# Shaping a nanobody against a PglD N-terminal domain-containing protein

The target was a PglD N-terminal domain-containing protein from Bacillota, possibly just one domain of it, and the binder was a 118-residue nanobody.

Target sequence: MDDSARYGYYDSFITMKRWMENRNAGKMLDAYFREHGYETIAIYGAGDLGKLLYEELKHTDIKILYFVDRNAEGLHQIEGIPVIDLDAVAENKSIDVLVVTPLGDYNVICSELIGIAPEVPIISLKDAVYEL

Starting nanobody: QVQLQESGGGLVQAGGSLRLSCAASGSIFSDRVAGWYRQAPGKEREFVAAILDDGGASYADSVKGRFTISRDNAKNTVYLQMNSLKPEDTAVYYCAVARLSPIRWDYWGQGTQVTVSS

Modelled complex:
């Protein structure tokens, strides 16, 4: 396991730990998005953290318009929510923020997204969890 | 408080080169995304290039292969090397800085004029 992957697992662990502590204290992520005026979002990553974020938000006033994932063609959709590839973000910019959930790859994902849709704000799931 | 100052603009013949610099007050680039935007008369400001804290870079399609963004954290400066300049590159070039999360361009310099004559 290289250092990049090791830091990715650590970041995921501390994020999930804080997330659980927040939930145990009655603090849910919809409050974070509402506080920042983020009504409509996209989720980068259809892995475990991306699906957990969807599960927390799916019955709230926060609208999830799509997922972004490298396996968009294989997935097509998750519970009626489209899964699109990275390049398609350029044609789907009507969101308030794009949330990156693969934490070990944040910088690589951000550099690609900036080149494709520089006007779309990008946040880390870790920062949302820690700010809540 | 972030203050950004661009330099290195000027008049250049088509096919020529220029190097823009963006100096910041304090040591702000180590945990930031830095970028260059440009605005031609009568047009919207458009993205040119960005560089992340780890050196990863992104470019607009119109400048790929001709422009290179780089950073020198010791000098607290970001650069834009512009080669093979074209008249359509004529614009005011702005340095911008964003946090690493959220990546949103909140801080801007005053701009430096680049004019490419045919």
């Amino acid at each position: 396991m290289d250092d990049s992957a090791r830091y990715g697992y650590y970041d995921s662990f501390i994020t999930m730990k804080r997330w659980m502590e927040n939930r145990n204290a009655g603090k849910m992520l919809d409050a974070y998005f509402r506080e920042h005026g983020y009504e409509t979002i996209a989720i980068y990553g259809a892995g475990d953290l991306g699906k957990l974020l969807y599960e927390e938000l799916k019955h709230t006033d926060i609208k999830i318009l799509y997922f972004v994932d490298r396996n968009a063609e294989g997935l097509h959709q998750i519970e009626g929510i489209p899964v699109i590839d990275l390049d398609a973000v350029a044609e789907n910019k009507s969101i308030d923020v794009l949330v990156v959930t693969p934490l070990g790859d944040y910088n690589v994902i951000c550099s690609e997204l900036i080149g494709i849709a520089p006007e779309v704000p990008i946040i880390s799931l870790k920062d949302a969890v820690y700010e809540l | 408080q972030v203050q950004l100052q661009e330099s290195g603009g000027g008049l250049v013949q088509a096919g020529g080169s220029l190097r823009l610099s963006c100096a910041a007050s304090g040591s702000i680039f180590s945990d930031r995304v830095a970028g260059w935007y440009r605005q031609a008369p009568g047009k919207e400001r458009e993205f040119v290039a960005a560089i992340l804290d780890d050196g990863g870079a992104s470019y607009a399609d119109s400048v790929k292969g001709r422009f290179t963004i780089s950073r020198d954290n010791a000098k607290n400066t970001v650069y834009l090397q512009m080669n093979s300049l074209k008249p359509e590159d004529t614009a005011v070039y702005y340095c911008a800085v964003a946090r690493l999360s959220p990546i949103r361009w909140d801080y801007w310099g005053q701009g430096t004029q680049v004019t490419v004559s045919s």

Residues are numbered sequentially along each chain, not by an antibody scheme. All structures and changes in binding were predicted by computation, and none was confirmed by measurement.

The starting design lay against the target helix carrying Asn107, Ser111 and Ile114. In the binder's CDR2, Leu52 rested against Asn107 and Ser111, Asp53 and Asp54 hydrogen-bonded to Asn107, and Ser58 to the backbone of Ser111. Framework Phe47 covered target Ile114 and Pro118.

In CDR3, Leu100 met target Tyr106, Ser101 hydrogen-bonded to Asp127 and the backbone of Ser124, and Arg104 to Tyr38. Binder Ile103 nestled among target Cys110, Ile114 and Ile122, pairing its backbone with the strand at Ile122.

Each mutant was built on the best design so far, called the parent. Edits always name binder residues.

## 1. Ser58→Asn

Ser58, in CDR2, hydrogen-bonded to the backbone of target Ser111. Carrying Ser58→Asn, the nanobody was predicted to be a weaker binder than the parent. Asparagine kept the bond and also pressed against Ser111, so lost contacts were not the explanation. Its larger amide may have fitted poorly so near the helix.

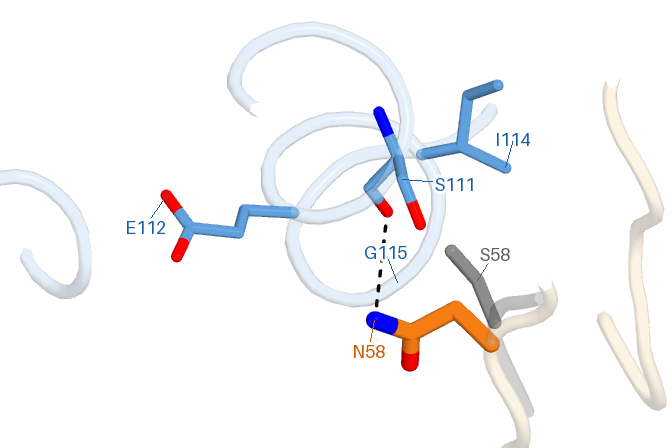
Ser58→Asn beside target Ser111, Ile114 and Gly115, with the old side chain gray, the new one orange and target residues blue. Here and below, any dashes link polar atoms that lie close in one sampled model; only those that persist from model to model count as bonds in the text.

## 2. Val33→Trp

Val33, in CDR1, only grazed target Ile114. With Val33→Trp, affinity was expected to fall sharply. The mutant could not be placed reliably on the target, perhaps because the bulky indole had no room between the binder and the helix.

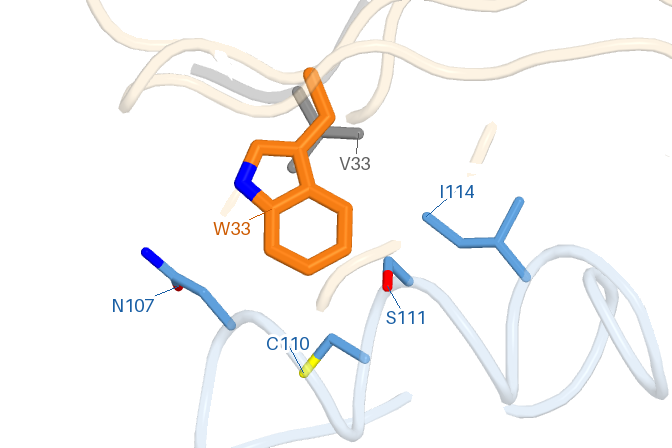
Val33→Trp near target Cys110, Ser111 and Ile114.

## 3. Leu52→Gly, Tyr59→Trp and Leu100→Asp

Leu52 lay against target Asn107 and Ser111, while its CDR2 neighbour Tyr59 had no lasting contact. Leu100 leaned on target Tyr106 and hydrogen-bonded to it through its own backbone. Against the parent, these edits lost heavily on predicted binding. No dependable complex emerged. Removing both leucines plausibly cost nonpolar packing, though no single edit could be blamed.

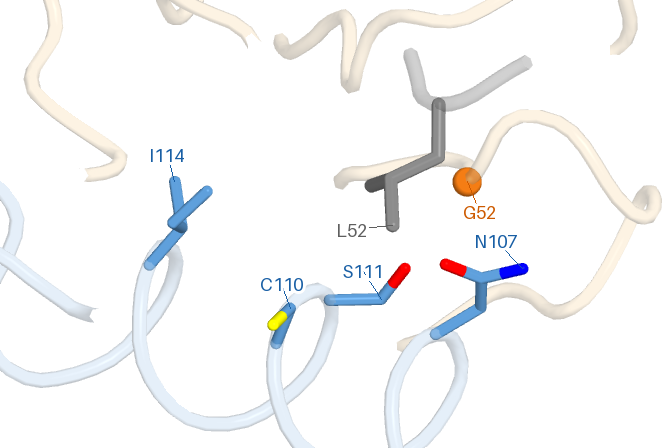
Leu52→Gly near target Asn107, Ser111 and Ile114.

## 4. Gly56→Asn

Gly56, in CDR2, made no steady contact with the target. Carrying Gly56→Asn, the nanobody was predicted to be a stronger binder, and it became the parent.

Asparagine brushed target Asn107, Val108 and Ser111, while binder Leu100 stopped leaning on Tyr106. Such light contacts explained little. Asparagine can adopt some backbone shapes typical of glycine, so it may have preserved the turn while adding a little surface against the helix.

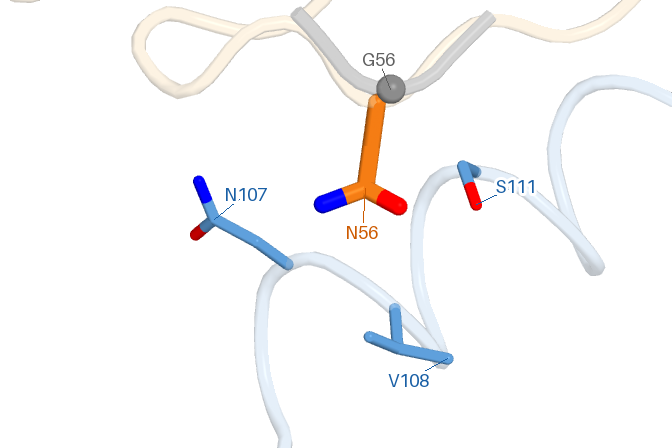
Gly56→Asn beside target Asn107, Val108 and Ser111.

## 5. Ser58→Ala

In the new parent, Ser58 both touched target Ser111 and hydrogen-bonded to its backbone. With Ser58→Ala, affinity was expected to hold about steady, and the parent stayed. Alanine gave up the bond but sat against Ser111 and Ile114. Nonpolar contact apparently compensated, suggesting that small size mattered more here than the hydroxyl.

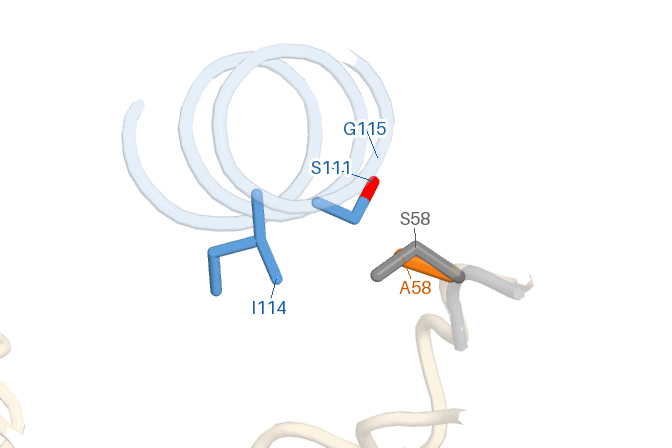
Ser58→Ala beside target Ser111, Ile114 and Gly115.

## 6. Leu52→Phe, Asp53→Ser and Asp54→Gln

All three old residues met target Asn107, the aspartates through hydrogen bonds, and Leu52 also touched Ser111. Against the parent, this mutant lost by a wide margin in modelled binding.

Phe52 shifted to target Cys110, Ser111 and Ile114, Ser53 made no steady contact, and Gln54 only skimmed Asn107. In CDR3, Ser101 gained packing with Tyr106 but lost it with Asp127, and Ile103 lost it with Ile122. Releasing Asn107 probably hurt, since carboxylates are good acceptors for its amide, but the larger ring may also have unsettled the fit.

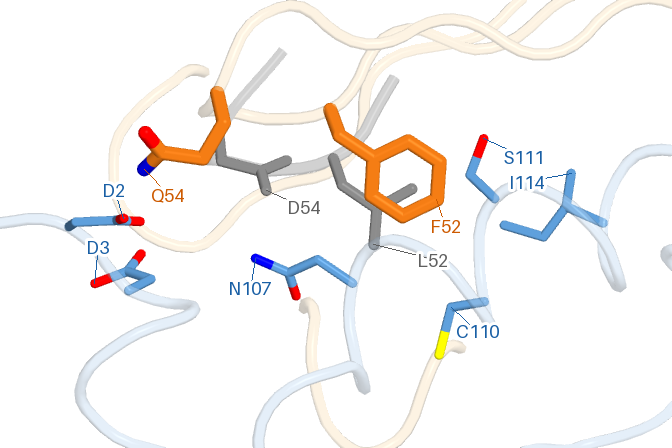
Leu52→Phe and Asp54→Gln near target Asn107, Cys110, Ser111 and Ile114.

## 7. Asp53→Asn, Ser58→Arg and Arg104→Asn

The old residues hydrogen-bonded, respectively, to target Asn107, the Ser111 backbone and Tyr38. Carrying these edits, the nanobody was predicted to be a far weaker binder. Its position on the target became uncertain. Arginine may have crowded position 58, as asparagine seemed to, although the other edits could have contributed.

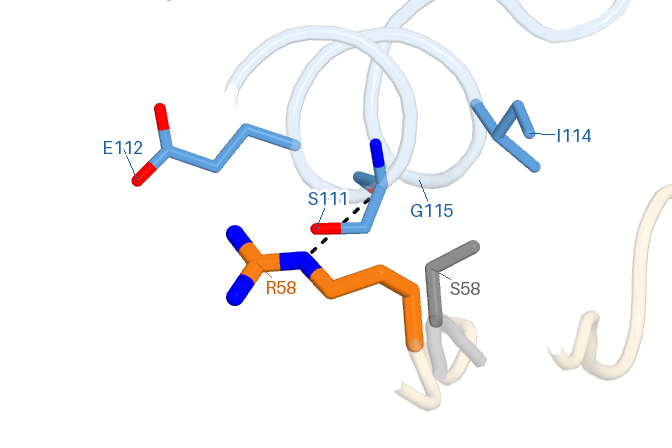
Ser58→Arg near target Ser111, Glu112, Ile114 and Gly115.

## 8. Asp53→Val, Ser58→Ala and Arg104→Lys

The same positions changed again, with their bonds to target Asn107, Ser111 and Tyr38 at stake. With these edits, affinity was expected to drop steeply. Ala58 again lay against Ser111 and Ile114, but neither Val53 nor Lys104 held on to the target. Since Ser58→Ala alone had been neutral, the cost probably came from one or both of the others. Valine's side chain cannot hydrogen-bond, and lysine lacks arginine's broad guanidinium group.

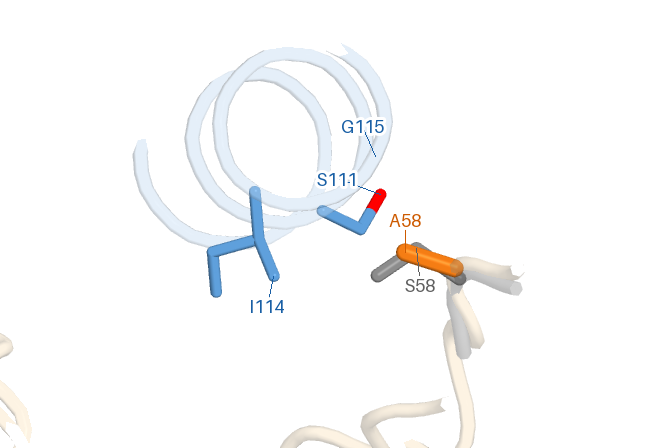
Ser58→Ala beside target Ser111, Ile114 and Gly115.

## 9. Ile103→Val

Ile103 sat among target Cys110, Ile114 and Ile122, with its backbone bonded to Ile122. Against the parent, Ile103→Val lost on predicted binding. Valine kept the backbone bond and touched both isoleucines, but no longer reached Cys110. Being one carbon shorter, it probably underfilled this hydrophobic patch.

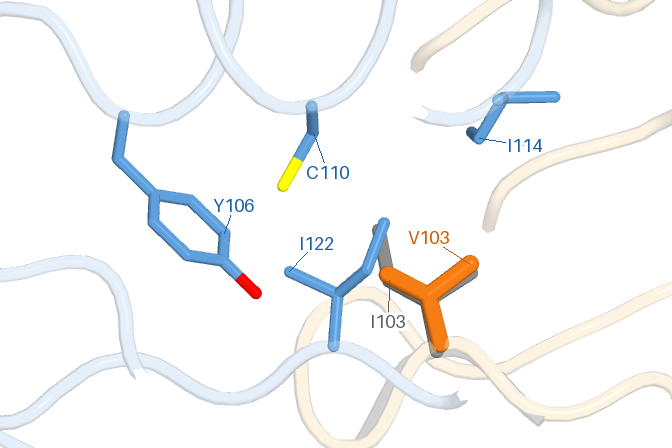
Ile103→Val among target Tyr106, Cys110, Ile114 and Ile122.

## 10. Arg32→Phe, Ser58→Ala and Leu100→Pro

Arg32, in CDR1, had no steady target contact. Ser58 was bonded to target Ser111, and the Leu100 backbone to Tyr106. Carrying these edits, the nanobody was predicted to be a stronger binder. It became the parent, retaining Asn56.

Phe32 made no steady contact either, Ala58 lay against Ser111 and Ile114, and Pro100 lightly touched Tyr106 and Asp127. Binder Ser101 lost its bond to Ser124, Arg104 its bond to Tyr38, and Ile103 its contact with Ile114. The contacts therefore did not explain the gain. Proline may have stiffened CDR3 in a useful shape, but its effect was not separated from the others.

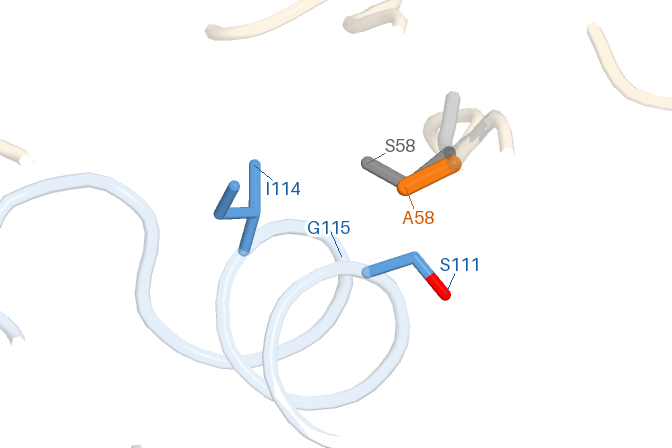
Ser58→Ala beside target Ser111, Ile114 and Gly115.

## 11. Ser101→Arg

Ser101 touched target Asp127 and hydrogen-bonded to it. With Ser101→Arg, affinity was expected to fall. Arginine lay alongside Asp127 without keeping the bond, while binder Pro102 gained contact with target Pro121. Despite the opposite charges, a long, flexible side chain apparently suited this spot less well than a short hydroxyl.

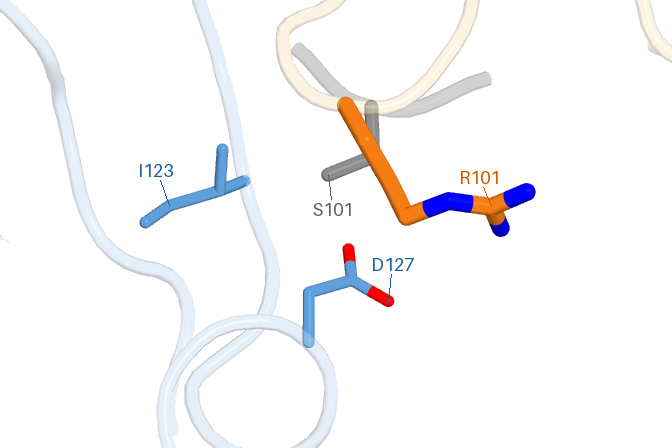
Ser101→Arg near target Ile123 and Asp127.

## 12. Asn56→Gly, Ala58→Phe and Pro102→Ile

Asn56 brushed the target helix, and Ala58 rested against Ser111 and Ile114. Pro102, in CDR3, skimmed target Tyr38 and residues 121 to 123. Against the parent, this mutant lost heavily on computed binding. No reliable binding arrangement was found. It undid the helpful Asn56 edit, put a large ring in a seemingly tight space and removed a proline that may have braced the loop; any of these could have mattered.

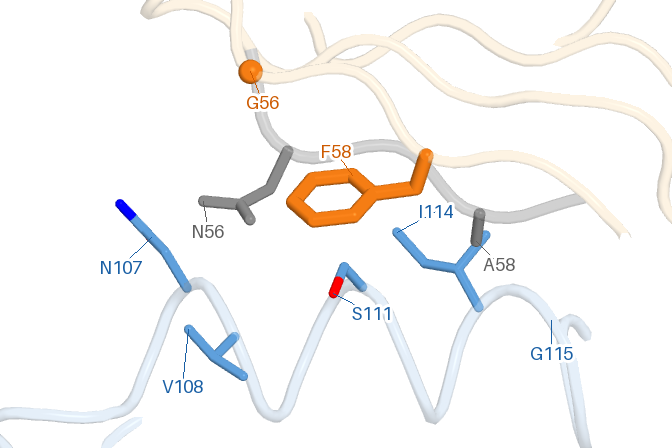
Ala58→Phe and Asn56→Gly near target Asn107, Val108, Ser111 and Ile114.

## 13. Ala57→Thr, Ala58→Ser and Asp106→Ala

In CDR2, Ala57 grazed target Ser111, and Ala58 lay against Ser111 and Ile114. The binder's Asp106, in CDR3, had no steady contact. Carrying these edits, the nanobody was predicted to be a weaker binder.

Thr57 still only grazed Ser111, Ala106 stayed clear, and Ser58 bonded to the backbones of Ser111 and Gly115. CDR3 regained bonds to target Tyr106 and Ser124, while Ile103 traded Ile122 packing for Ile114. The added hydrogen bonds brought no predicted advantage, and the cause of the loss remained unclear.

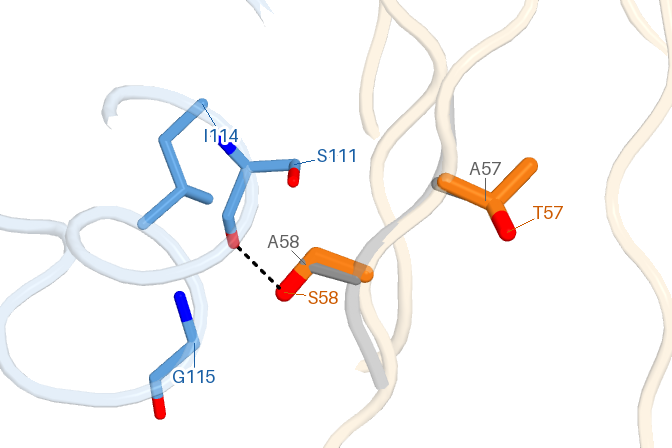
Ala58→Ser and Ala57→Thr beside target Ser111, Ile114 and Gly115.

## 14. Pro100→Arg, Ser101→Arg and Ile103→Val

Pro100 lightly touched target Tyr106 and Asp127, Ser101 bonded to Asp127, and Ile103 met Cys110 and Ile122. With these edits, affinity was expected to fall sharply.

Arg100 only brushed Tyr106 and Asn107, Arg101 formed a salt bridge with Asp127, and Val103 held Ile122 but lost Cys110. The edits at 101 and 103 had each been unfavorable alone, and their costs probably added up despite the salt bridge.

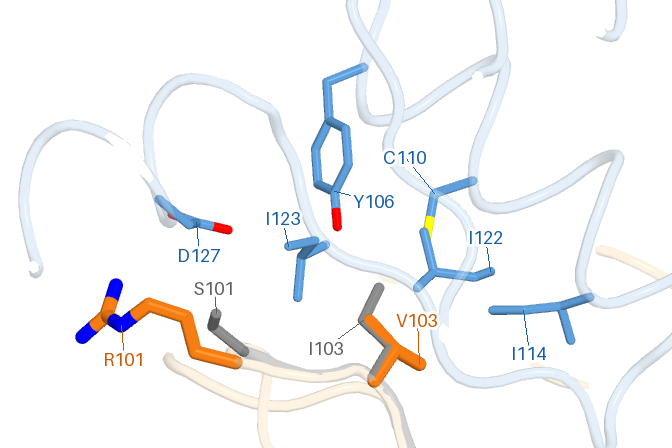
Ile103→Val and Ser101→Arg near target Cys110, Ile122 and Asp127.

## 15. Asp54→Phe, Ser101→Gln and Arg104→Leu

Asp54 hydrogen-bonded to target Asn107 and Ser101 to Asp127, while Arg104 now rested against Pro121. Against the parent, these edits lost by a wide margin in predicted binding.

Phe54 made only glancing contact with Asn107, and Leu104 kept the Pro121 contact. Gln101 touched Ile123 and Asp127 but bonded instead to target Tyr32 and Glu131. These new partners apparently could not replace the bonds to Asn107 and Asp127, though the edits were not separated.

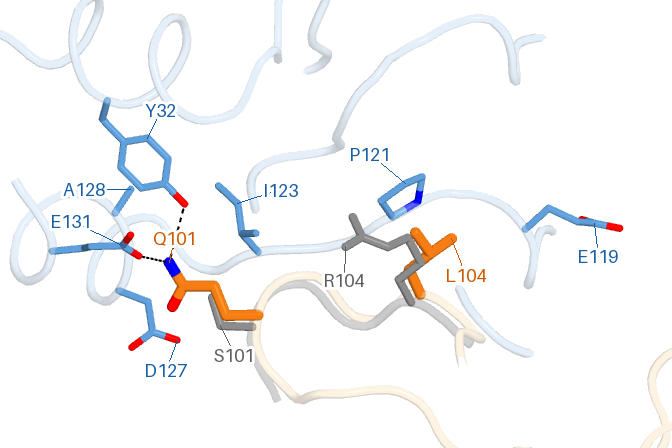
Ser101→Gln and Arg104→Leu near target Tyr32, Pro121, Asp127 and Glu131.

## 16. Ala34→Met, Ala57→Thr and Ile103→Val

Ala34, in CDR1, had no steady target contact, Ala57 skimmed target Ser111, and Ile103 met Cys110 and Ile122. Carrying these edits, the nanobody was predicted to bind about as well as the parent, which stayed.

Met34 and Thr57 added no contacts themselves, but binder Asn56 settled against target Val108. Val103 kept both Ile122 and Cys110 this time. The accompanying edits may have shifted the fit enough to offset its shorter reach.

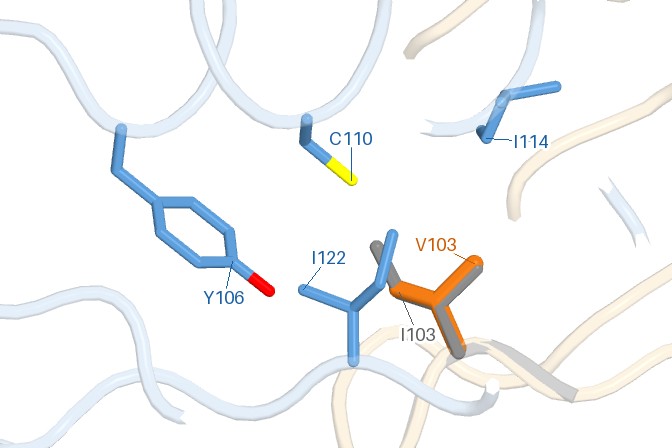
Ile103→Val among target Tyr106, Cys110, Ile114 and Ile122.

## 17. Ile103→Val

In this parent, Ile103 lay against target Cys110 and Ile122 and paired with the latter's backbone. With Ile103→Val alone, affinity was expected to fall. Valine held Ile122 but exchanged Cys110 for Ile114, while CDR3 recovered bonds to target Tyr106, Ser124 and Tyr38. As in mutant 9, losing Cys110 accompanied a predicted loss, suggesting that reaching it mattered more than those bonds.

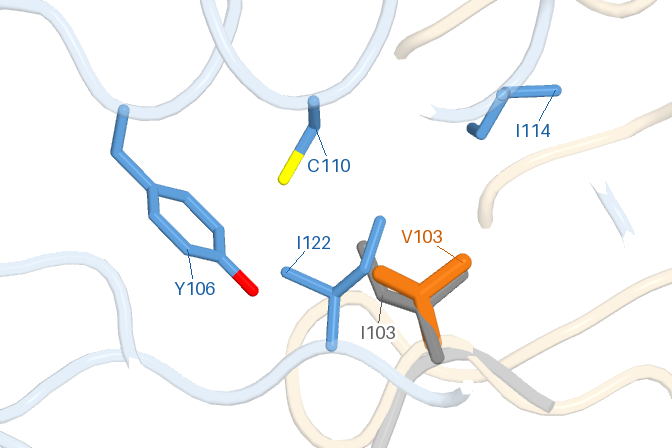
Ile103→Val among target Tyr106, Cys110, Ile114 and Ile122.

## The best design and what the target wants

Mutant 10 was the best overall, carrying Arg32→Phe, Gly56→Asn, Ser58→Ala and Leu100→Pro. It was predicted to bind better than the start, with a confidently modelled interface.

Final nanobody: QVQLQESGGGLVQAGGSLRLSCAASGSIFSDFVAGWYRQAPGKEREFVAAILDDGNAAYADSVKGRFTISRDNAKNTVYLQMNSLKPEDTAVYYCAVARPSPIRWDYWGQGTQVTVSS

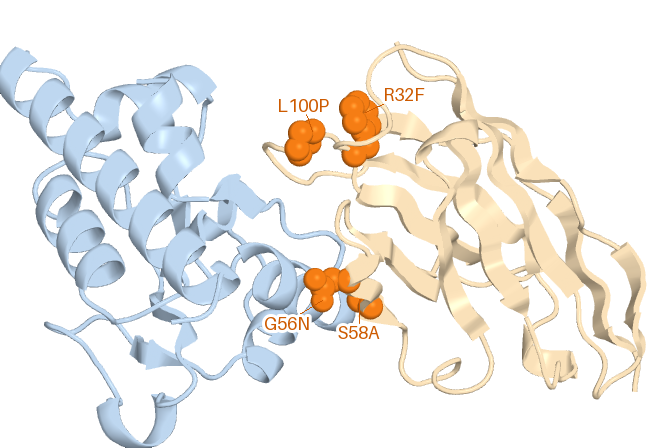
The final complex, with the target pale blue, the binder pale orange and side chains differing from the start as orange spheres.

Along the target helix, the predictions favored binder Leu52, Asp53 and Asp54 around Asn107, although these were only ever changed in combinations. They favored asparagine over glycine at binder position 56, and a small residue, alanine or serine, at 58 facing Ser111 and Ile114. Binder Phe47, never varied, covered target Ile114 and Pro118.

In CDR3, they favored a short hydrogen-bond donor at 101 for target Asp127, and isoleucine at 103, long enough to reach Cys110 while its backbone paired with Ile122. Binder Arg104 and Trp105 met the target loop at Pro121 and Pro118. Phe32 and Pro100 belonged to the best design, but neither earned separate credit.

The predictions argued against tryptophan at binder position 33, larger residues at 58, long side chains at 101, shortening 103 on its own and giving up the bonds to target Asn107. Close fit generally seemed to count for more than extra hydrogen bonds or a salt bridge.